The starting design was a 70-residue helical minibinder directed at the propanediol utilization protein PduU from Peptoniphilaceae.

Target sequence: MKKLKRTIQEGVPAKQITMLHLIASPDPVLYQKVLIDPKRALGIINMSPWEGAIIAADLADKAAPIEIKLVDRFKGVVFIQGDRDSVYTALDRVRRVFDSDYGYTVPSVTES

Starting design: DDEFERAAARFSPEFQEEVRRELEELIRLLESGGAKRALEKVFVEILKDSDDEEEVREELRRLRRFLEQR

Backbone model:
Amino acid sequence: MKKLKRTIQEGVPAKQITMLHLIASPDPVLYQKVLIDPKRALGIINMSPWEGAIIAADLADKAAPIEIKLVDRFKGVVFIQGDRDSVYTALDRVRRVFDSDYGYTVPSVTES
Amino acid sequence: DDEFERAAARFSPEFQEEVRRELEELIRLLESGGAKRALEKVFVEILKDSDDEEEVREELRRLRRFLEQR
């Protein structure tokens, strides 16, 4: 049996998450730049088109007890904070839903 | 506590109400109470980053189109 059509892959506007990253102990200097709490883990979502960041932030907030710290609409970036496990859970849920339900190209969650 | 009102304060009262109505409509579009917080932060950023009412309207119209087509 076949498929699905190859035309779906061409000519469709690219929808992608380019980064899902967790920083367990963010550098305190980030507090001065973006008001990041250095005592909590930081989650970073980067995607295009940037409007998807609204959906991603909402989904992250529903998935785990995290706080949305920043949405940068020029770069398509969302910062979230919470304890490490909550941030990971939120990022993983965003990855799965965007992959399975919205058809985005998504990366693995990375950690530092 | 009222970052929206502070960000909107430099615009006319009529425009502030226009933006507030759009926020409520987009919250309804997402069918999620959780979306309210995320949308509020984005609206605050749009109000802070935009030079004038026309730029705000353009950004909000772009956002609405995206959310309607998701």
């Amino acid at each position: 049996m076949k498929k699905l059509k190859r035309t779906i892959q061409e000519g469709v506007p690219a929808k992608q998450i380019t980064m899902l990253h967790l920083i367990a102990s963010p550098d305190p200097v980030l507090y001065q730049k973006v008001l990041i709490d250095p005592k909590r883990a930081l989650g970073i979502i980067n995607m295009s088109p940037w409007e998807g960041a609204i959906i991603a932030a909402d989904l992250a907030d529903k998935a785990a007890p995290i706080e949305i710290k920043l949405v940068d609409r020029f770069k398509g970036v969302v910062f979230i904070q919470g304890d490490r496990d909550s941030v990971y859970t939120a990022l993983d849920r965003v990855r799965r839903v965007f992959d399975s339900d919205y058809g985005y190209t998504v990366p693995s969650v990375t950690e530092s | 506590d009222d970052e929206f009102e502070r960000a909107a304060a430099r615009f006319s009262p009529e425009f502030q109400e226009e933006v507030r109505r759009e926020l409520e409509e987009l919250i309804r579009l997402l069918e999620s109470g959780g979306a309210k917080r995320a949308l509020e932060k984005v609206f605050v950023e749009i109000l802070k980053d935009s030079d004038d009412e026309e730029e705000v309207r353009e950004e909000l119209r772009r956002l609405r189109r995206f959310l309607e087509q998701r």

All structures and binding effects described here came from a structure prediction model, not from laboratory tests. Target residues are labelled as such, and all others belong to the binder.

The binder laid its third and fourth helices against the target. Leu39, Val42, Leu63, Phe66 and Leu67 covered a largely nonpolar patch around target Trp50, Ile54 and Ile55. Charged groups bordered this patch: Asp49 and Glu59 formed salt bridges with target Arg73, and Arg62 paired with target Glu51. In the loop before the third helix, Ser32 hydrogen-bonded to target Asp58 and Lys62.

## Variant 1: position 46

Ile46→Asp replaced a third-helix side chain that rested against target Arg73. When it was applied, predicted binding went down, and the starting design was kept. The model could not place this variant with confidence. Although aspartate can pair with arginine, nonpolar contact along the arginine side chain was probably more useful, with Asp49 and Glu59 already supplying negative charge.

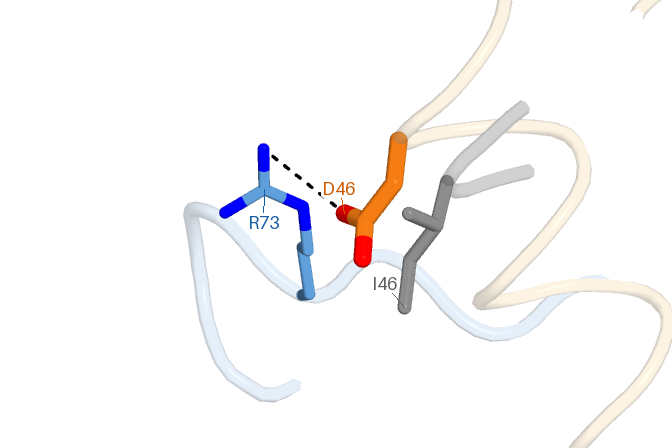
Ile46→Asp, with the old side chain in gray, the new one in orange and target Arg73 in blue. Each close-up shows one of several predicted models, with close polar atoms joined by dashes; the text goes by what most predictions agree on, which may be fewer bonds.

## Variant 2: position 63

Leu63→Lys altered a fourth-helix residue lying against target Glu51 and Ile54. In this variant, the computed association was weaker than in the starting design. No reliable binding arrangement emerged, plausibly because lysine brought a charge into the nonpolar patch, where shedding its surrounding water would be costly.

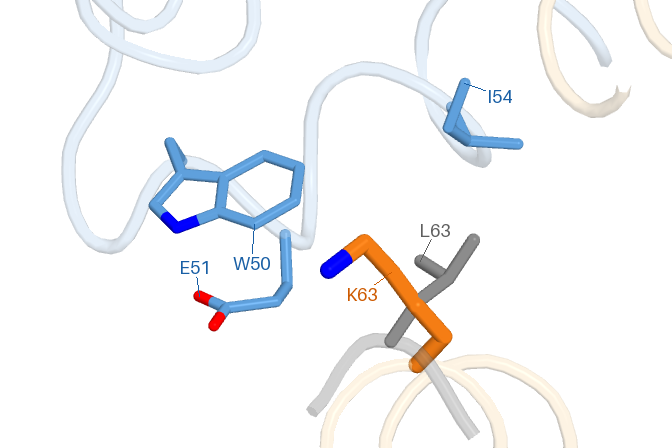
Leu63→Lys beside target Trp50, Glu51 and Ile54.

## Variant 3: positions 35 and 62

Ala35→Lys was combined with Arg62→Gln. Ala35, early in the third helix, touched target Asp58 and made a backbone hydrogen bond to it, while Arg62, in the fourth, paired with target Glu51. The model indicated impaired binding, so neither substitution was kept. The binder's placement was uncertain. Crowding at position 35, removal of the charge at position 62, or both could have been responsible.

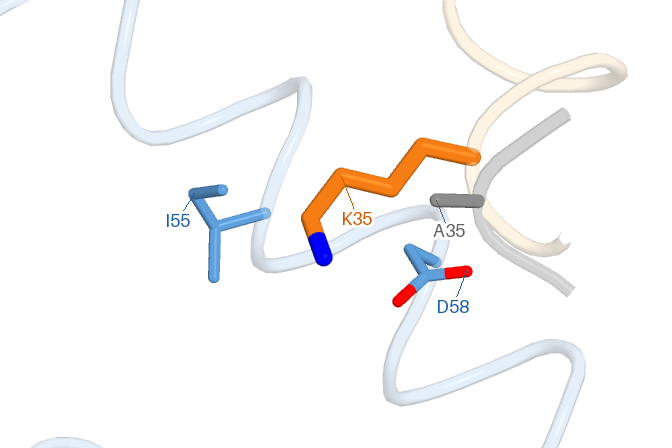
Ala35→Lys near target Ile55 and Asp58.

## Variant 4: positions 63 and 70

Leu63→Ile came with Arg70→Tyr. Leu63 contacted target Glu51 and Ile54, and Arg70, at the end of the chain, leaned on target Ile55. With both applied, predicted binding rose, and this became the best design so far.

Ile63 met target Trp50, while Tyr70 lay against target Ile55 and Tyr102 and hydrogen-bonded to target Tyr104. Either substitution may have improved coverage of the nonpolar surface, but their contributions could not be separated.

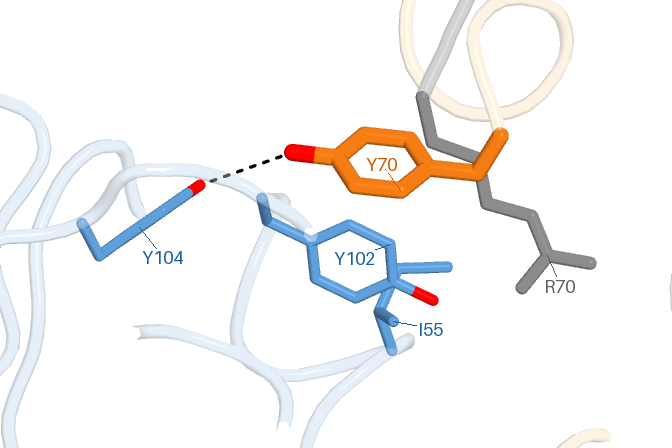
Arg70→Tyr near target Ile55, Tyr102 and Tyr104, with the old binder superimposed on the new pose.

## Variant 5: position 66

Phe66→Arg replaced a fourth-helix ring that covered target Pro49, Glu51 and Gly52. In this variant, modelled binding was weaker than in the best design so far. Arg66 still reached target Pro49 and gained a salt bridge with target Glu51, but lost contact with target Gly52. The ion pair apparently did not compensate for poorer nonpolar coverage.

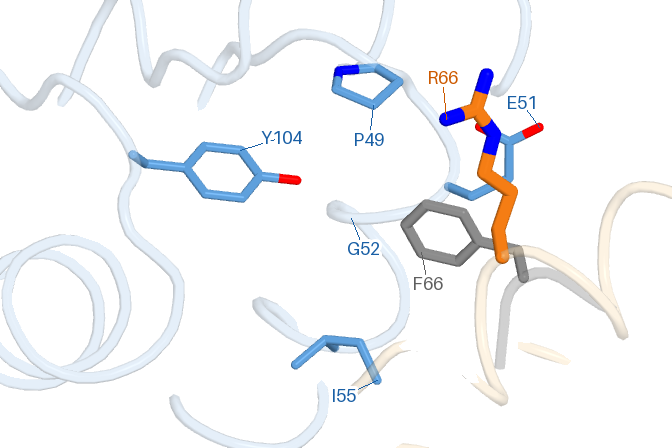
Phe66→Arg among target Pro49, Glu51, Gly52, Ile55 and Tyr104.

## Variant 6: positions 34 and 37

Gly34→Tyr and Arg37→Asp changed the start of the third helix, where Gly34 made a backbone hydrogen bond to target Asp61 and Arg37 grazed target Ile68. The prediction for the pair was impaired binding. Tyr34 pressed against target Asp61 and Lys62 without that hydrogen bond, Asp37 remained peripheral, and Ala38 lost a contact with target Ile54. The bulky ring may have displaced the backbone, although the charge reversal could also have mattered.

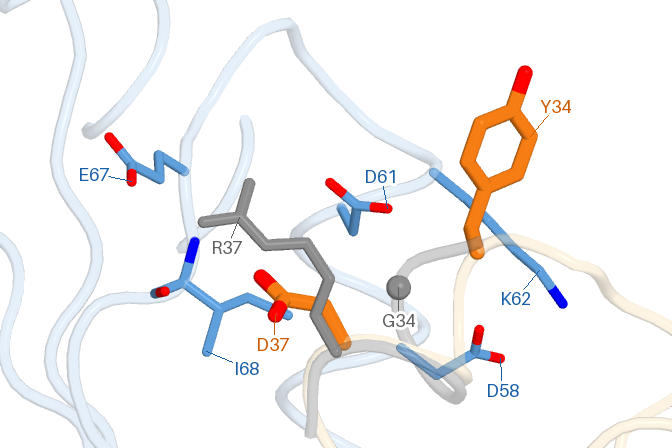
Gly34→Tyr and Arg37→Asp with target Asp58, Asp61, Lys62, Glu67 and Ile68.

## Variant 7: positions 62 and 63

Arg62→Glu and Ile63→Thr altered the partners of target Glu51 and Trp50, respectively. When both were introduced, computed binding fell. Glu62 found no lasting contact, Thr63 only brushed target Trp50 and Ile54, and the third helix lost some of its packing. Repulsion from target Glu51 and a smaller, more polar side chain at position 63 were both plausible causes.

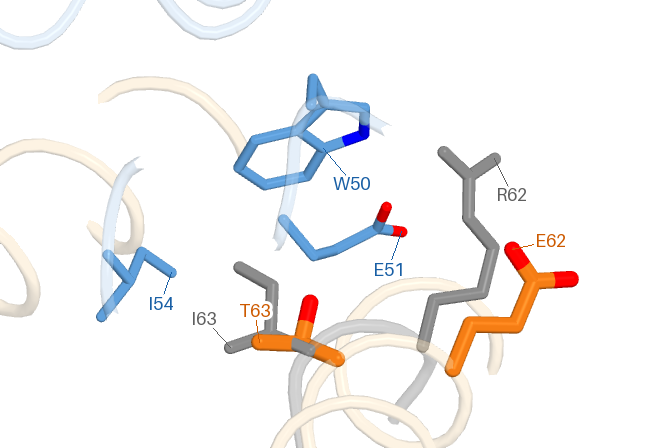
Arg62→Glu and Ile63→Thr opposite target Trp50, Glu51 and Ile54.

## Variant 8: position 32

Ser32→Thr added a methyl group to a loop residue that hydrogen-bonded to target Asp58. This variant was predicted to bind more weakly than the best design so far. Thr32 kept the hydrogen bond and rested against target Asp58 and Lys62, but Ala38 parted from target Ile54. The branched side chain may have restricted how the loop and adjoining helix could settle.

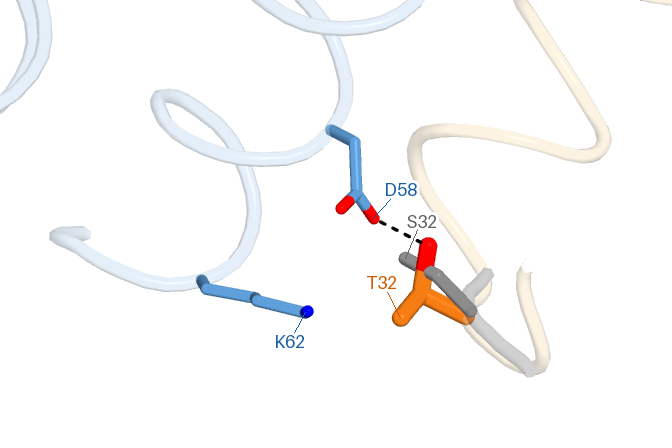
Ser32→Thr beside target Asp58 and Lys62.

## Variant 9: position 35

Ala35→Gly removed the methyl group of a residue sitting against target Asp58. The model reported greatly improved binding, and the substitution was carried forward with Ile63 and Tyr70.

Gly35 itself scarcely touched target Asp58 and Asp61, but the preceding loop gained contacts. Leu30 settled on target Ile54 and Asp58, and Glu31 made a backbone hydrogen bond to target Asp58, while Ala38 and Lys41 lost their packing. Glycine's small size and backbone freedom probably let the loop approach more closely. A substitution can thus act mainly through its neighbours.

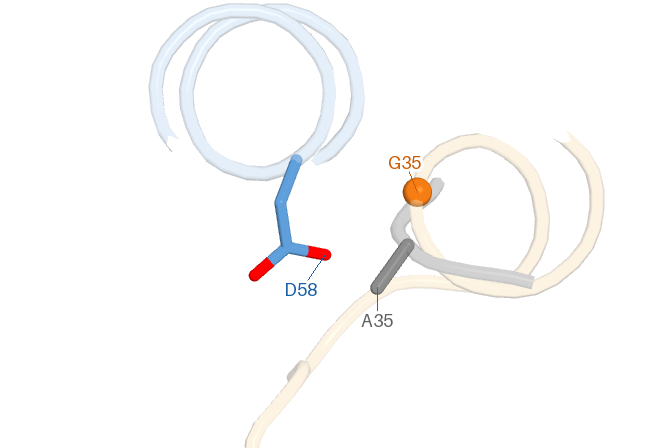
Ala35→Gly next to target Asp58.

## Variant 10: positions 32 and 70

Ser32→Lys was paired with Tyr70→Met. By now Ser32 hydrogen-bonded to target Asp58 and Asp61, and Tyr70 rested on target Ile55. With these substitutions, predicted binding dropped sharply.

The binder shifted, Lys32 held no stable contact, and Leu30 and Glu31 lost their recent gains. Met70 reached target Ile55 and Tyr102, and new contacts appeared along the third helix, including a salt bridge from Arg37 to target Asp61. Disruption of the loop was a likely cause, though an effect of Met70 could not be excluded.

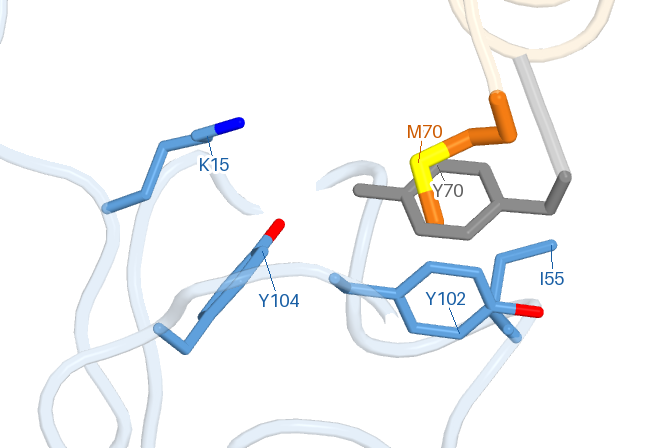
Tyr70→Met with target Lys15, Ile55, Tyr102 and Tyr104.

## Variant 11: position 35

Gly35→Lys put a long side chain where glycine had skimmed target Asp58 and Asp61. In this variant, computed binding was far weaker than in the best design so far. Lys35 contacted target Asp58 and made a backbone hydrogen bond to it, as alanine had at the start. However, Glu31 lost its own backbone bond to that aspartate, and Leu30 left target Ile54. This supported the inference that a side chain at position 35 obstructed the loop.

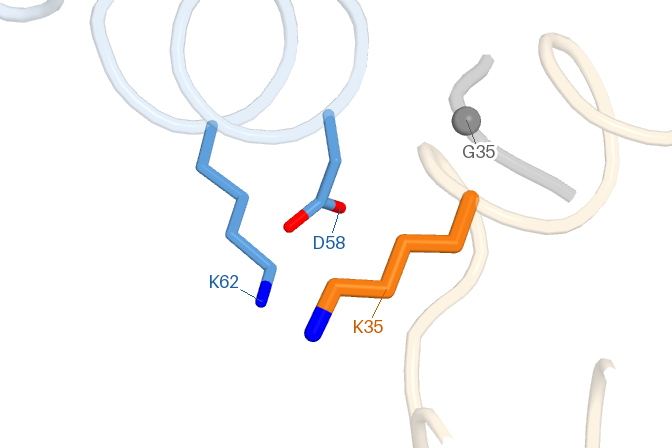
Gly35→Lys near target Asp58 and Lys62.

## Variant 12: position 2

Asp2→Ala changed a first-helix residue with no persistent target contact. The model returned essentially unaltered binding, and Asp2 was retained. Alanine made no lasting contact either, as expected for a position away from the interface.

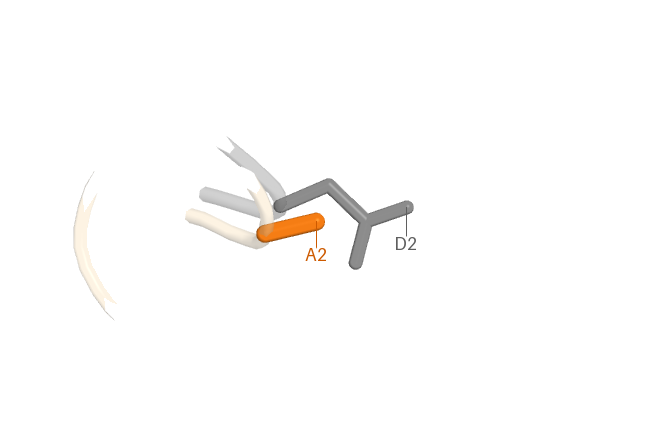
Asp2→Ala, with no target residue close enough to be drawn.

## Variant 13: position 66

Phe66→Met exchanged the ring then lying on target Pro49 and Glu51 for a flexible nonpolar chain. When it was applied, predicted binding went up, and Met66 joined the best design so far. Methionine contacted target Glu51, Gly52 and Ile55. It probably followed the surface around the glycine more closely than a rigid ring could, without the charge that arginine had brought.

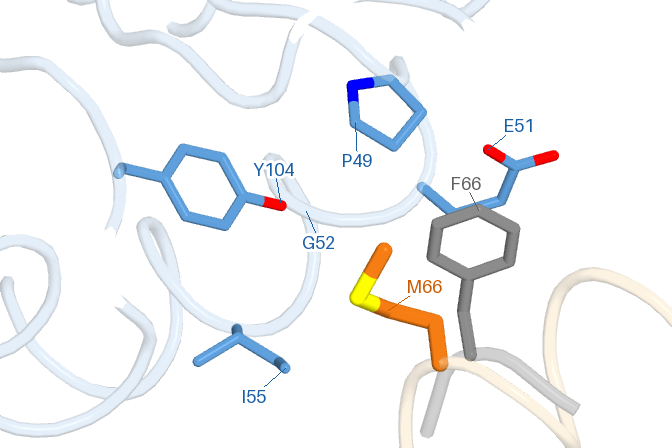
Phe66→Met among target Pro49, Glu51, Gly52, Ile55 and Tyr104.

## Variant 14: position 45

Glu45→Asp shortened a third-helix side chain in marginal contact with target Val71 and Arg73. Modelled binding was about as strong as in the best design so far, which was kept. Asp45 still grazed target Arg73, and Val42 picked up contact with target Val71. The length of this peripheral acid seemed to matter little.

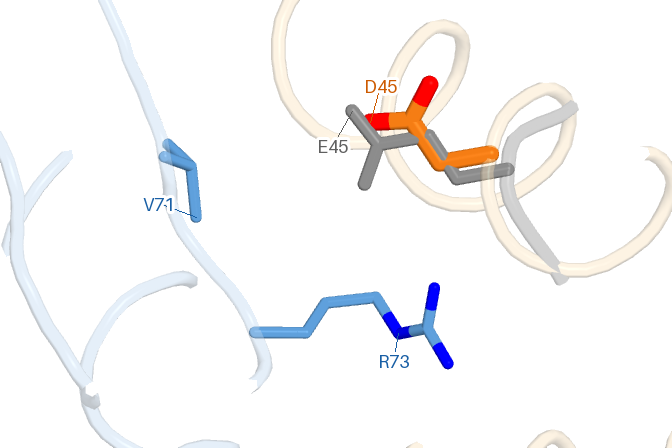
Glu45→Asp beside target Val71 and Arg73.

## Variant 15: position 34

Gly34→Met added a side chain to the residue whose backbone hydrogen-bonded to target Asp61. The computed result was impaired binding. Met34 touched target Asp61 and Ile68, and Glu45 gained a salt bridge with target Arg73, but the backbone hydrogen bond disappeared, as it had with tyrosine. Glycine likely allowed a close approach that larger residues prevented.

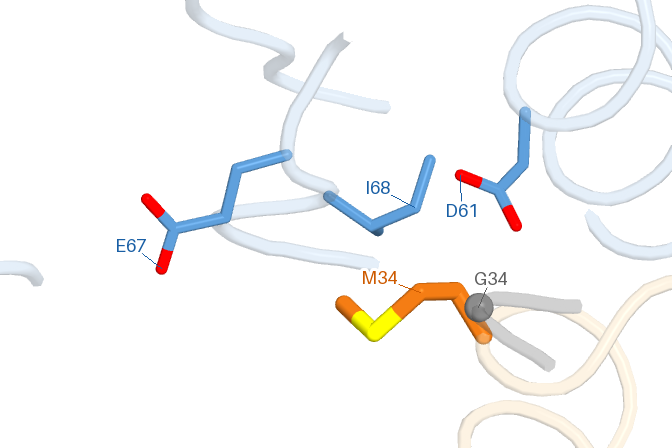
Gly34→Met near target Asp61, Glu67 and Ile68.

## Variant 16: position 31

Glu31→Asp shortened a loop residue that made a backbone hydrogen bond to target Asp58 and a salt bridge with target Lys62. With this substitution, predicted binding stayed roughly level, and Glu31 was kept. Asp31 preserved both interactions, which probably explained the tolerance, although its charge lay close to that of target Asp58.

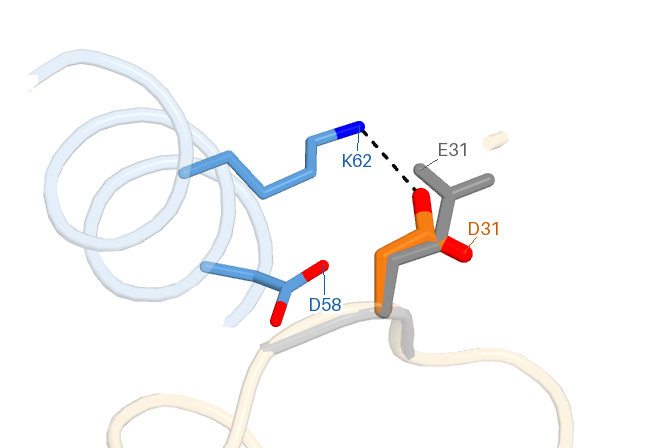
Glu31→Asp with target Asp58 and Lys62.

## Variant 17: position 32

Ser32→Tyr placed an aromatic ring where serine hydrogen-bonded to target Asp58 and Asp61. This variant's predicted hold on the target was far weaker than that of the best design so far. Tyr32 lay against target Lys62 without those bonds, the binder moved, and Leu30 lost its packing and Glu31 its backbone bond. Together with the threonine and lysine variants, this suggested that the site had room only for a small polar side chain.

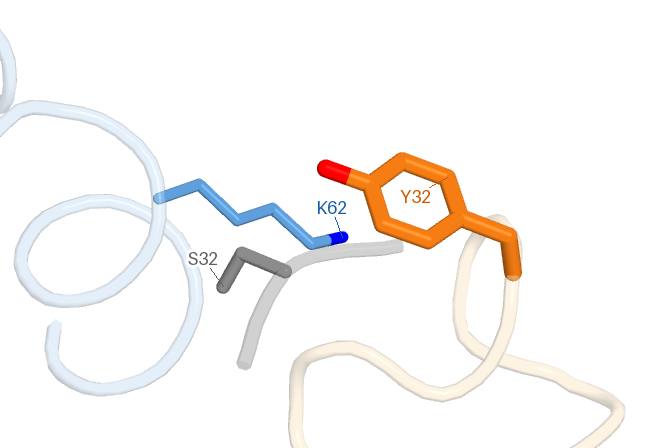
Ser32→Tyr beside target Lys62, with the old binder superimposed on the new pose.

## Variant 18: positions 23 and 36

Leu23→Phe was combined with Lys36→Arg. Leu23, in the second helix, had no sustained target contact, and Lys36, in the third, only brushed target Asp58. The model indicated impaired binding, and neither substitution was kept. Neither new residue engaged the target steadily, so the contacts offered no clear explanation.

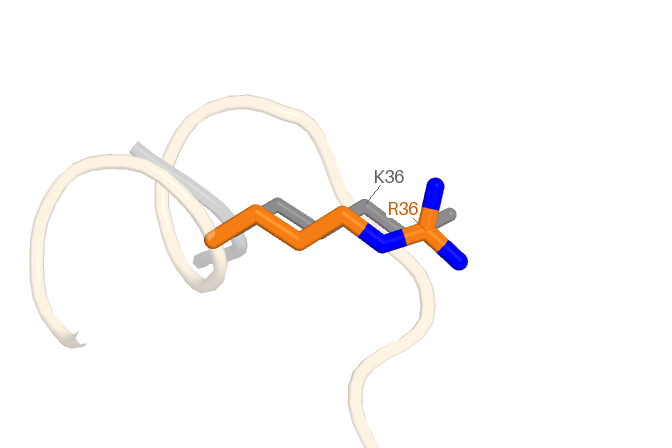
Lys36→Arg, with no target residue near enough to be shown.

## What the predictions favored

The best design overall had this sequence: DDEFERAAARFSPEFQEEVRRELEELIRLLESGGGKRALEKVFVEILKDSDDEEEVREELRRIRRMLEQY

It carried Ala35→Gly, Leu63→Ile, Phe66→Met and Arg70→Tyr. Its interface was modelled with confidence, and its predicted binding was far better than that of the starting design.

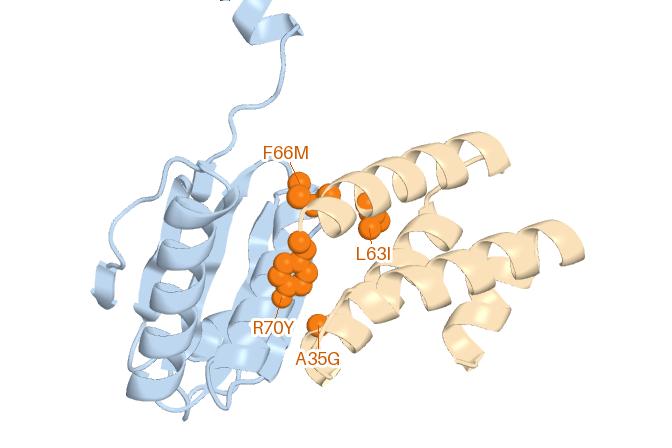
The final complex, with the target in pale blue, the binder in pale orange and the side chains that differ from the start as orange spheres.

The predictions favored a close-fitting loop and helix start against target Asp58 and Asp61. This called for a small hydrogen-bonding serine at position 32 and glycines at 34 and 35, with nonpolar Leu30 reaching target Ile54 and either acidic residue at 31 pairing with target Lys62.

Over target Trp50, Gly52, Ile54 and Ile55, they favored the nonpolar side chains of Leu39, Val42, Ile63, Met66 and Leu67. Tyr70 extended this surface to target Leu59 and, in the final model, hydrogen-bonded to target Asp58. Target Arg73 was met by nonpolar Ile46 together with acidic Asp49 and Glu59, while Arg62 lay against target Glu51.

The changes to avoid, by these predictions, were added bulk at positions 32, 34 and 35, and charge in place of nonpolar contact at 46, 63 and 66, even where an opposite charge on the target lay within reach.